The binder covered a surface of a Leptospira acyltransferase made of short strands and the loops between them. An exposed tryptophan lay among small residues there, beside a C-terminal stretch rich in lysine and arginine.

Target sequence: MGRLYLYGADGEIRIGNDCSINTNVVVGGSGGLISIGNDVLIGPNVVLRTADHGTELGELMRKQRHKRGTIIIEDDVWIASNVVVTKDVKISVGSVIAAGAVVTRDTEPYSVNAGIPAKKIGMRRK

Starting design, a 93-residue minibinder: GEEPFTLDDVKQQFEALKKMSDEQLESDLKMLLKIYDPDSLNFAFLIGVYYATLLMKAVGDEEEFIEFFKEQMKDPNLTAKEFERKFKERFLR

This is the structural model for those sequences.
Amino acid sequence: MGRLYLYGADGEIRIGNDCSINTNVVVGGSGGLISIGNDVLIGPNVVLRTADHGTELGELMRKQRHKRGTIIIEDDVWIASNVVVTKDVKISVGSVIAAGAVVTRDTEPYSVNAGIPAKKIGMRRK
Amino acid sequence: GEEPFTLDDVKQQFEALKKMSDEQLESDLKMLLKIYDPDSLNFAFLIGVYYATLLMKAVGDEEEFIEFFKEQMKDPNLTAKEFERKFKERFLR
Repeated sequence: MGRLYLYGADGEIRIGNDCSINTNVVVGGSGGLISIGNDVLIGPNVVLRTADHGTELGELMRKQRHKRGTIIIEDDVWIASNVVVTKDVKISVGSVIAAGAVVTRDTEPYSVNAGIPAKKIGMRRK
Repeated sequence: GEEPFTLDDVKQQFEALKKMSDEQLESDLKMLLKIYDPDSLNFAFLIGVYYATLLMKAVGDEEEFIEFFKEQMKDPNLTAKEFERKFKERFLR
């Protein structure tokens, strides 16, 4: 049984069918949207961040509002352990995100992505 | 295109995989083996790091594996099959 931790509870999470979400998956972001398609696998300790910290000079950190965004995870995606996905990223259908990657840009369908920041290192074999 | 899987990527993967249980590592490896392109050197390196991480707990030092990857990456003509053969020869027998 996985455990999903939600921060900023005024957002929306949509999850399709036949997904497996592992332990300590954290969804952070006030007012953001997380859309997860069908047949998605999410490994342990994955962080889906729909918001940035406010960093504007001249304002107290605790008073700065988090910027809200969207994360879209399409069908047949595998996100391995310890991955971080930042706001306004679409992980396209069939993509694989290798363990420990930080995904800051959209992925191509059926691509395999690794690194910090994540980059396409190949394509899935069909 | 595809970006090369560099020595820095190998090091980053080792750091990420060391945090995983043996059960999770083996499960991930089985998934990768189902989807990998056997002709892709990038995949051979990625899969190699998984095997190396599992082996570190039994026999090897991380630096020994890092040096092996570094040496193999010097060969501009290295194929995935040659890398896999060399890895097995050195560490798996």

Every structure and binding effect described here was computed, not measured. The starting design was the first lead, and each variant was built on the current lead.

## Variant 1: E3Q and I35Y

The complex with the E3Q/I35Y variant was predicted to be about as tight as the current lead's, which stayed in place. In the binder's N-terminal loop, Gln3 kept glutamate's contacts with target Lys119 and Lys120. In helix 2, Tyr35 still lay against target Trp78, Val96 and Arg124, but lost the backbone hydrogen bond to Arg125.

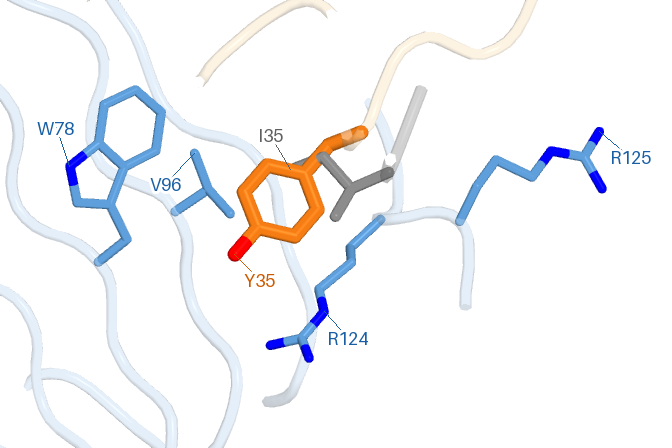
I35Y beside target Trp78, Val96, Arg124 and Arg125, with the old side chain gray, the new one orange and target residues blue. Each close-up shows one of several predicted models, with close polar atoms joined by dashes; the description keeps to bonds found in a majority of the models.

## Variant 2: M20K and D28V

Against the current lead, M20K with D28V was predicted to leave a far poorer binder, with no reliable placement on the target. Loop residue Met20 had rested on target Ser81, and Asp28 of helix 2 on Trp78. Either the added charge or the lost carboxylate could have been responsible.

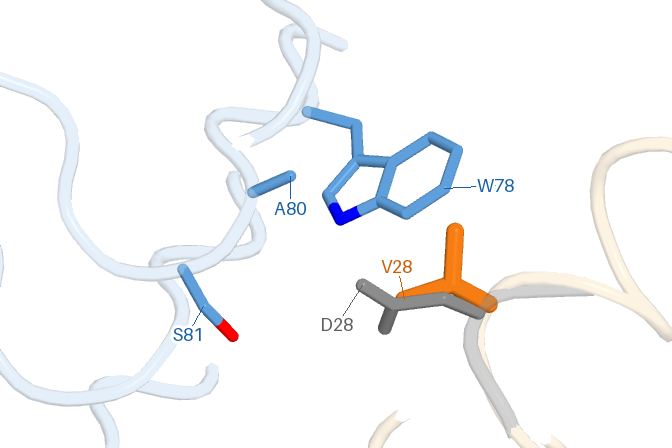
D28V laid onto the earlier pose, with target Trp78, Ala80 and Ser81.

## Variant 3: E2D and D28E

The E2D/D28E variant was predicted to bind more avidly and became the current lead. Loop residue Asp2 gave up contact with target Gly122, kept Ile121 and formed a salt bridge with Lys120. Glu28 kept Trp78, reached Ala80 and hydrogen-bonded to both backbone and side chain of Ser81. Its extra methylene probably supplied the reach, although either edit could explain the gain.

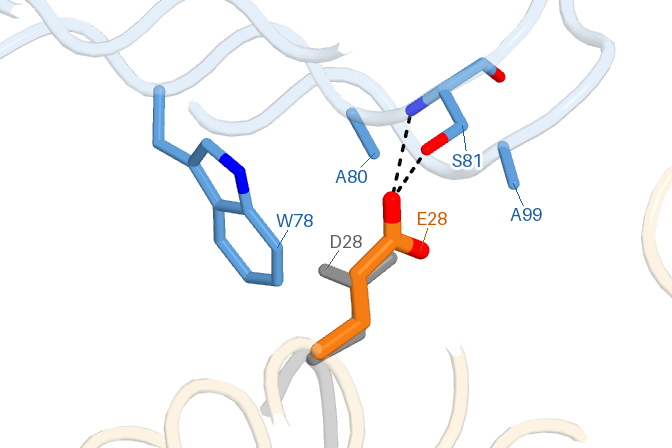
D28E with target Trp78, Ala80, Ser81 and Ala99.

## Variant 4: L17Q, K19Q and F43W

With L17Q, K19Q and F43W, the modelled association was weaker than in the current lead. The two helix 1 positions had only grazed the target. In helix 3, Trp43 kept target Val112 but exchanged packing against Gly122 and Met123 for a hydrogen bond to the Met123 backbone. Binder Phe5 and Ile35 lost hydrophobic contacts, perhaps displaced by the larger ring.

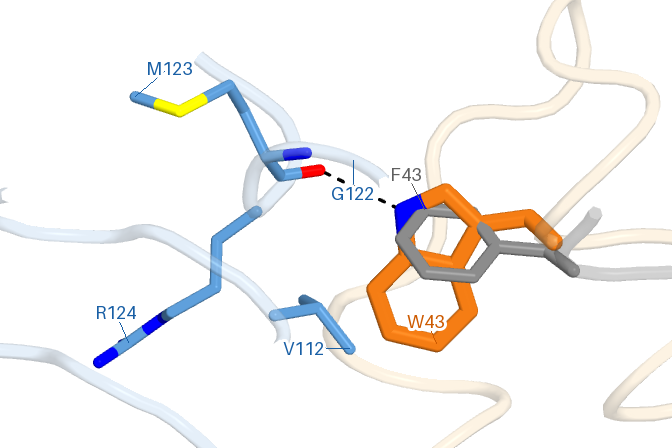
F43W with target Val112, Gly122, Met123 and Arg124.

## Variant 5: Q12L, E28P and I35E

Q12L, E28P and I35E together marked a large predicted regression, and no dependable complex emerged. Gln12 of helix 1 had hydrogen-bonded to the backbone of target Ile116, which leucine's side chain cannot do. Proline removed the Glu28 carboxylate and probably disturbed helix 2, while Glu35 put charge where isoleucine had met target Trp78 and Val96.

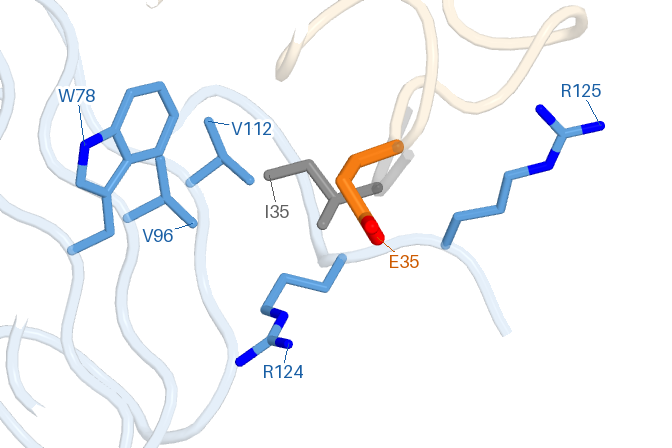
I35E with target Trp78, Val96, Val112, Arg124 and Arg125.

## Variant 6: L17N and E28K

With L17N and E28K made, the binder was expected to bind far worse, and its position became uncertain. Leu17 had only brushed target Ala99. The likelier cause was Lys28, whose amine could not accept hydrogen bonds from target Ser81.

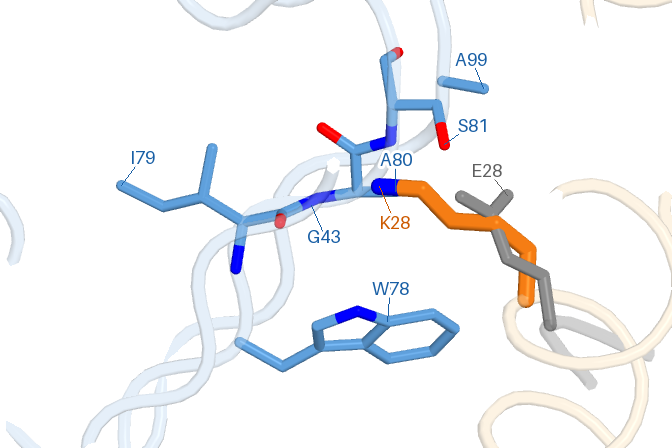
E28K laid onto the earlier pose, with target Trp78, Ala80, Ser81 and Ala99.

## Variant 7: E28Y and Y50F

The E28Y/Y50F complex was predicted to be far looser than the current lead's, with no trustworthy arrangement. Tyr50 of helix 3 had made only marginal contact with target Ala99. A bulky ring at position 28 probably fitted poorly where glutamate had reached between target Trp78 and Ser81.

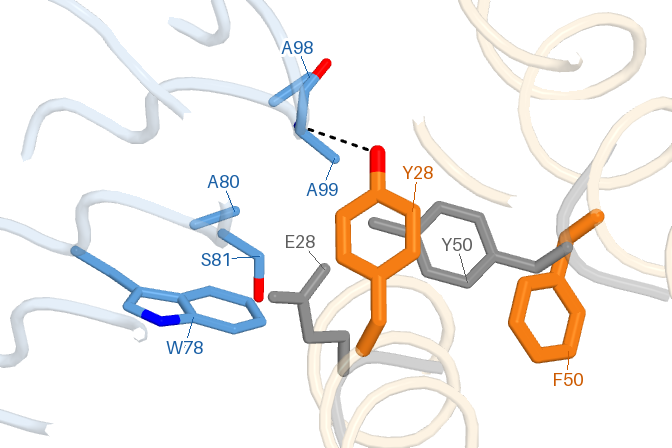
E28Y and Y50F with target Trp78, Ala80, Ser81, Ala98 and Ala99.

## Variant 8: S27F and Y36A

S27F with Y36A was predicted to make a better binder, and both edits were carried forward. Neither serine nor phenylalanine at position 27, in helix 2, held a lasting target contact. Loop residue Tyr36 had skimmed target Arg125, whereas Ala36 hydrogen-bonded to it through the backbone. Removing the ring may have let the loop settle, but neither edit was tested alone.

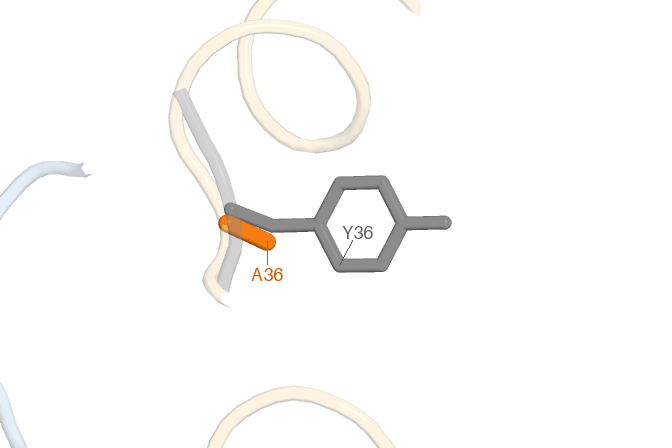
Y36A, with no target residue near enough to be drawn.

## Variant 9: A16V and F43V

The A16V/F43V variant was predicted to bind about as well as the current lead and was not adopted. In helix 1, Val16 traded a backbone hydrogen bond to target Asn82 for packing against Ala99 and Gly100. Val43 lost the ring's contacts with target Val112 and Ile121 through Met123, while binder Asp37 gained a backbone bond to Met123. Gains and losses may have cancelled.

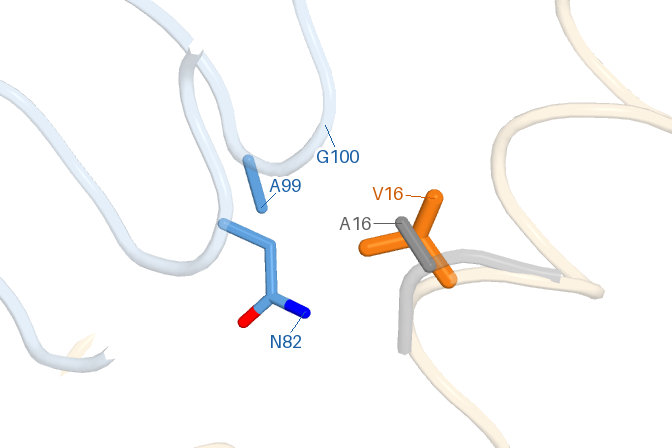
A16V with target Asn82, Ala99 and Gly100.

## Variant 10: Q12E and I35L

With Q12E and I35L, the computed association was about as strong as before, and the current lead stood. Glu12 lay against target Ile116, as glutamine had. Leu35 lost target Val96 but kept Trp78, Arg124 and the backbone bond to Arg125, suggesting some latitude in hydrophobic shape.

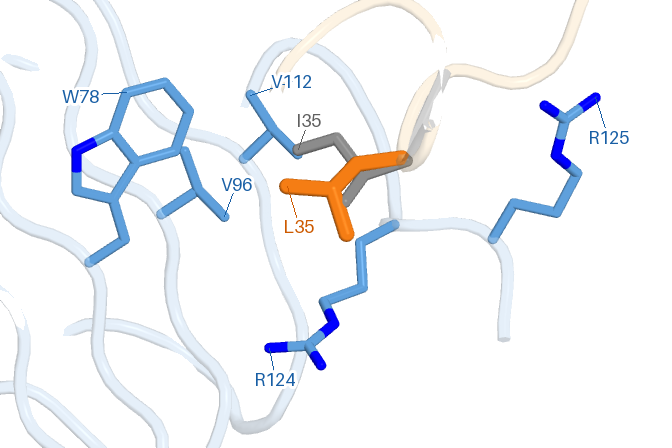
I35L with target Trp78, Val96, Val112, Arg124 and Arg125.

## Variant 11: M31Y and L32N

M31Y with L32N brought a steep predicted decline, and the binder could not be placed reliably. Both original helix 2 side chains had pressed against target Trp78. A rigid tyrosine and a short, polar asparagine probably covered its indole less well.

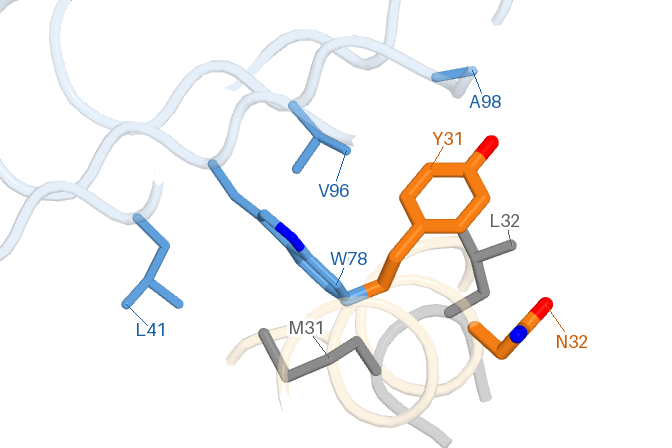
M31Y and L32N with target Leu41, Trp78, Val96 and Ala98.

## Variant 12: F43V, A58E and K70E

Given F43V, A58E and K70E, the binder was expected to bind far better, and this variant became the current lead. Val43 again shed the ring's contacts, and binder Asp37 again bonded to the target Met123 backbone. Binder Ala16 and Ala36 lost hydrogen bonds. Positions 58 (helix 3) and 70 (helix 4) had no stable target contact before or after, so contacts did not explain the gain. Added negative charge may have complemented the target's basic tail.

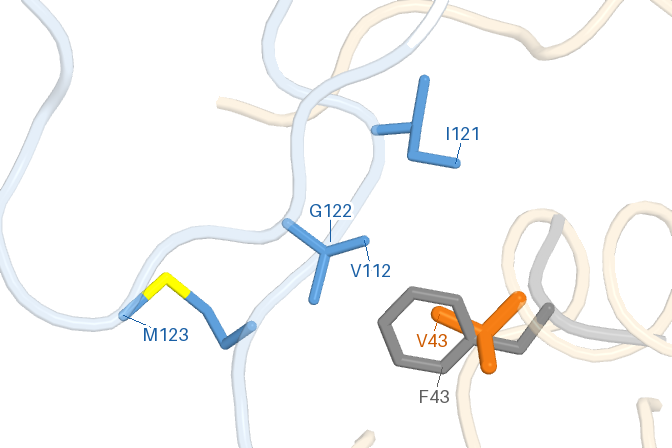
F43V with target Val112, Ile121, Gly122 and Met123.

## Variant 13: I35L and N42H

The I35L/N42H complex was predicted to be about as tight as the current lead's and did not replace it. Leu35 lost target Trp78 and Val96 but kept its backbone bond to Arg125. In helix 3, His42 lost asparagine's hydrogen bond to the target Ile121 backbone. Binder Ser40 supplied one instead, and Val43 gained packing, possibly compensating.

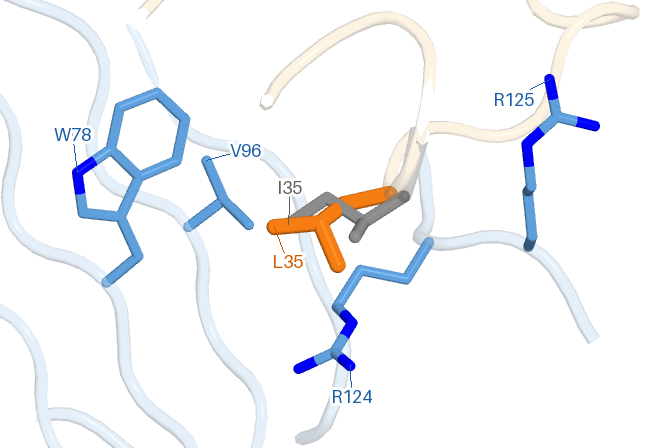
I35L with target Trp78, Val96, Arg124 and Arg125.

## Variant 14: D9E, Q24F and A36D

D9E, Q24F and A36D were predicted to leave a far poorer binder. Glu9 of helix 1 preserved the salt bridge to target Lys119. Phe24 of helix 2 kept target Pro44 and reached Asn22, but lost a hydrogen bond to Ser81. Asp36 formed a salt bridge with target Arg125, yet binder Leu33, Lys34 and Asp37 lost their backbone bonds to Arg125 or Met123, perhaps a greater cost.

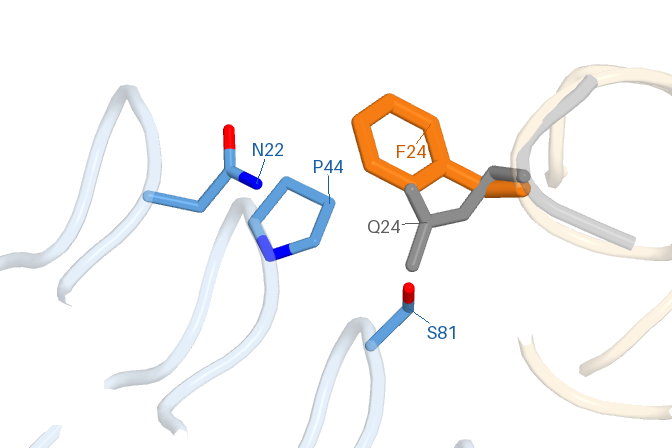
Q24F with target Asn22, Pro44 and Ser81.

## Variant 15: A16I and Q24E

The A16I/Q24E variant was predicted to bind about as avidly as the current lead, which was retained. Ile16 settled against target Ala99 and Gly100, which alanine had only grazed. Glu24 lost the bond to target Ser81 and most contact with Pro44, possibly offsetting that packing.

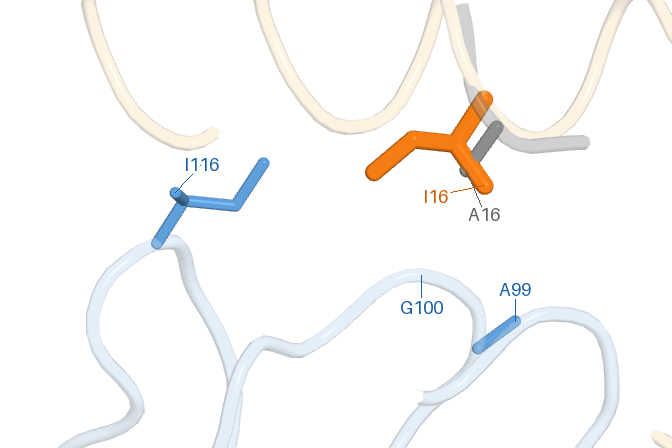
A16I with target Ala99, Gly100 and Ile116.

## Variant 16: F5K and P38V

With F5K and P38V, the modelled association was far weaker. Both loop positions loosened: Lys5 scarcely reached target Ala114 and Ile121, and Val38 scarcely reached Arg125. Binder Pro4 and Asp9 also lost their bonds to target Lys119, suggesting that Phe5 had anchored the N-terminal segment.

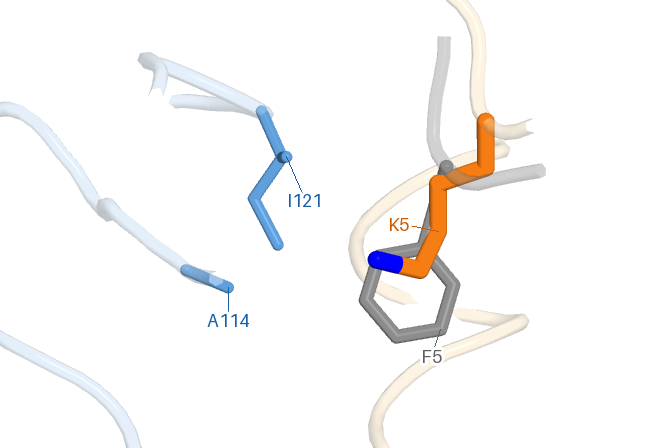
F5K with target Ala114 and Ile121.

## Variant 17: E3L, A16R and K34V

E3L, A16R and K34V amounted to a large predicted regression. Leu3 and, in helix 2, Val34 kept their predecessors' contacts, while Arg16 hydrogen-bonded to the target Gly100 backbone and met Ile116. Only binder Phe27's contact with target Leu41 was lost elsewhere, so contacts explained little. Added positive charge near the basic tail may have mattered.

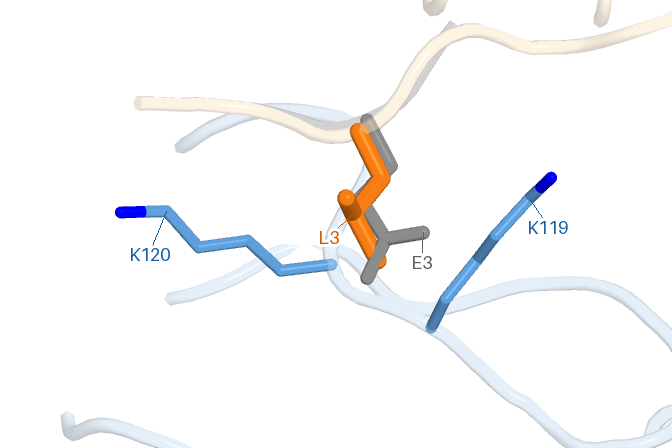
E3L with target Lys119 and Lys120.

## What the target asks of a binder

Variant 12 was the best design overall, predicted to bind far better than the start. It carried E2D, S27F, D28E, Y36A, F43V, A58E and K70E.

Final design: GDEPFTLDDVKQQFEALKKMSDEQLEFELKMLLKIADPDSLNVAFLIGVYYATLLMKEVGDEEEFIEFFEEQMKDPNLTAKEFERKFKERFLR

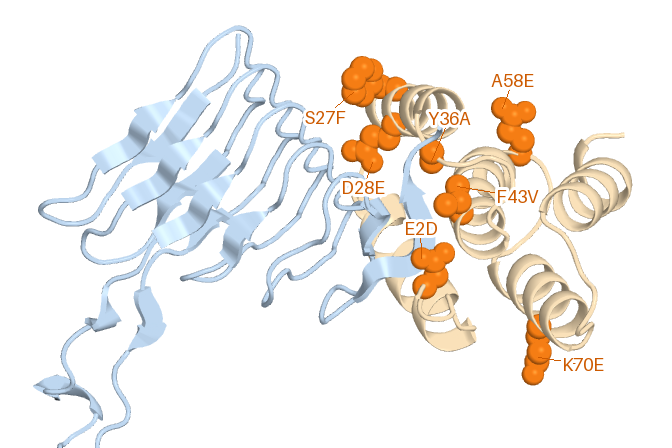
The final complex, with the target pale blue, the binder pale orange and side chains differing from the start as orange spheres.

Because edits came in groups, individual preferences remained inferences. The predictions favored a carboxylate at binder position 28, preferably glutamate, to meet target Ser81, with Met31, Leu32 and a hydrophobic residue at 35 around Trp78. Along the target's tail, they favored Phe5 against Ala114 and Ile121, acids at 2 and 9 for Lys120 and Lys119, and backbone bonds from positions 33 to 35 and 37 to Arg125 and Met123. Alanine at 36, valine at 43 and added negative charge outside the interface accompanied gains.

They disfavored replacing the acid at 28, disturbing the cover on Trp78, and introducing positive charge at 5 or 16. A new salt bridge was also best avoided where it came with the loss of neighboring backbone hydrogen bonds.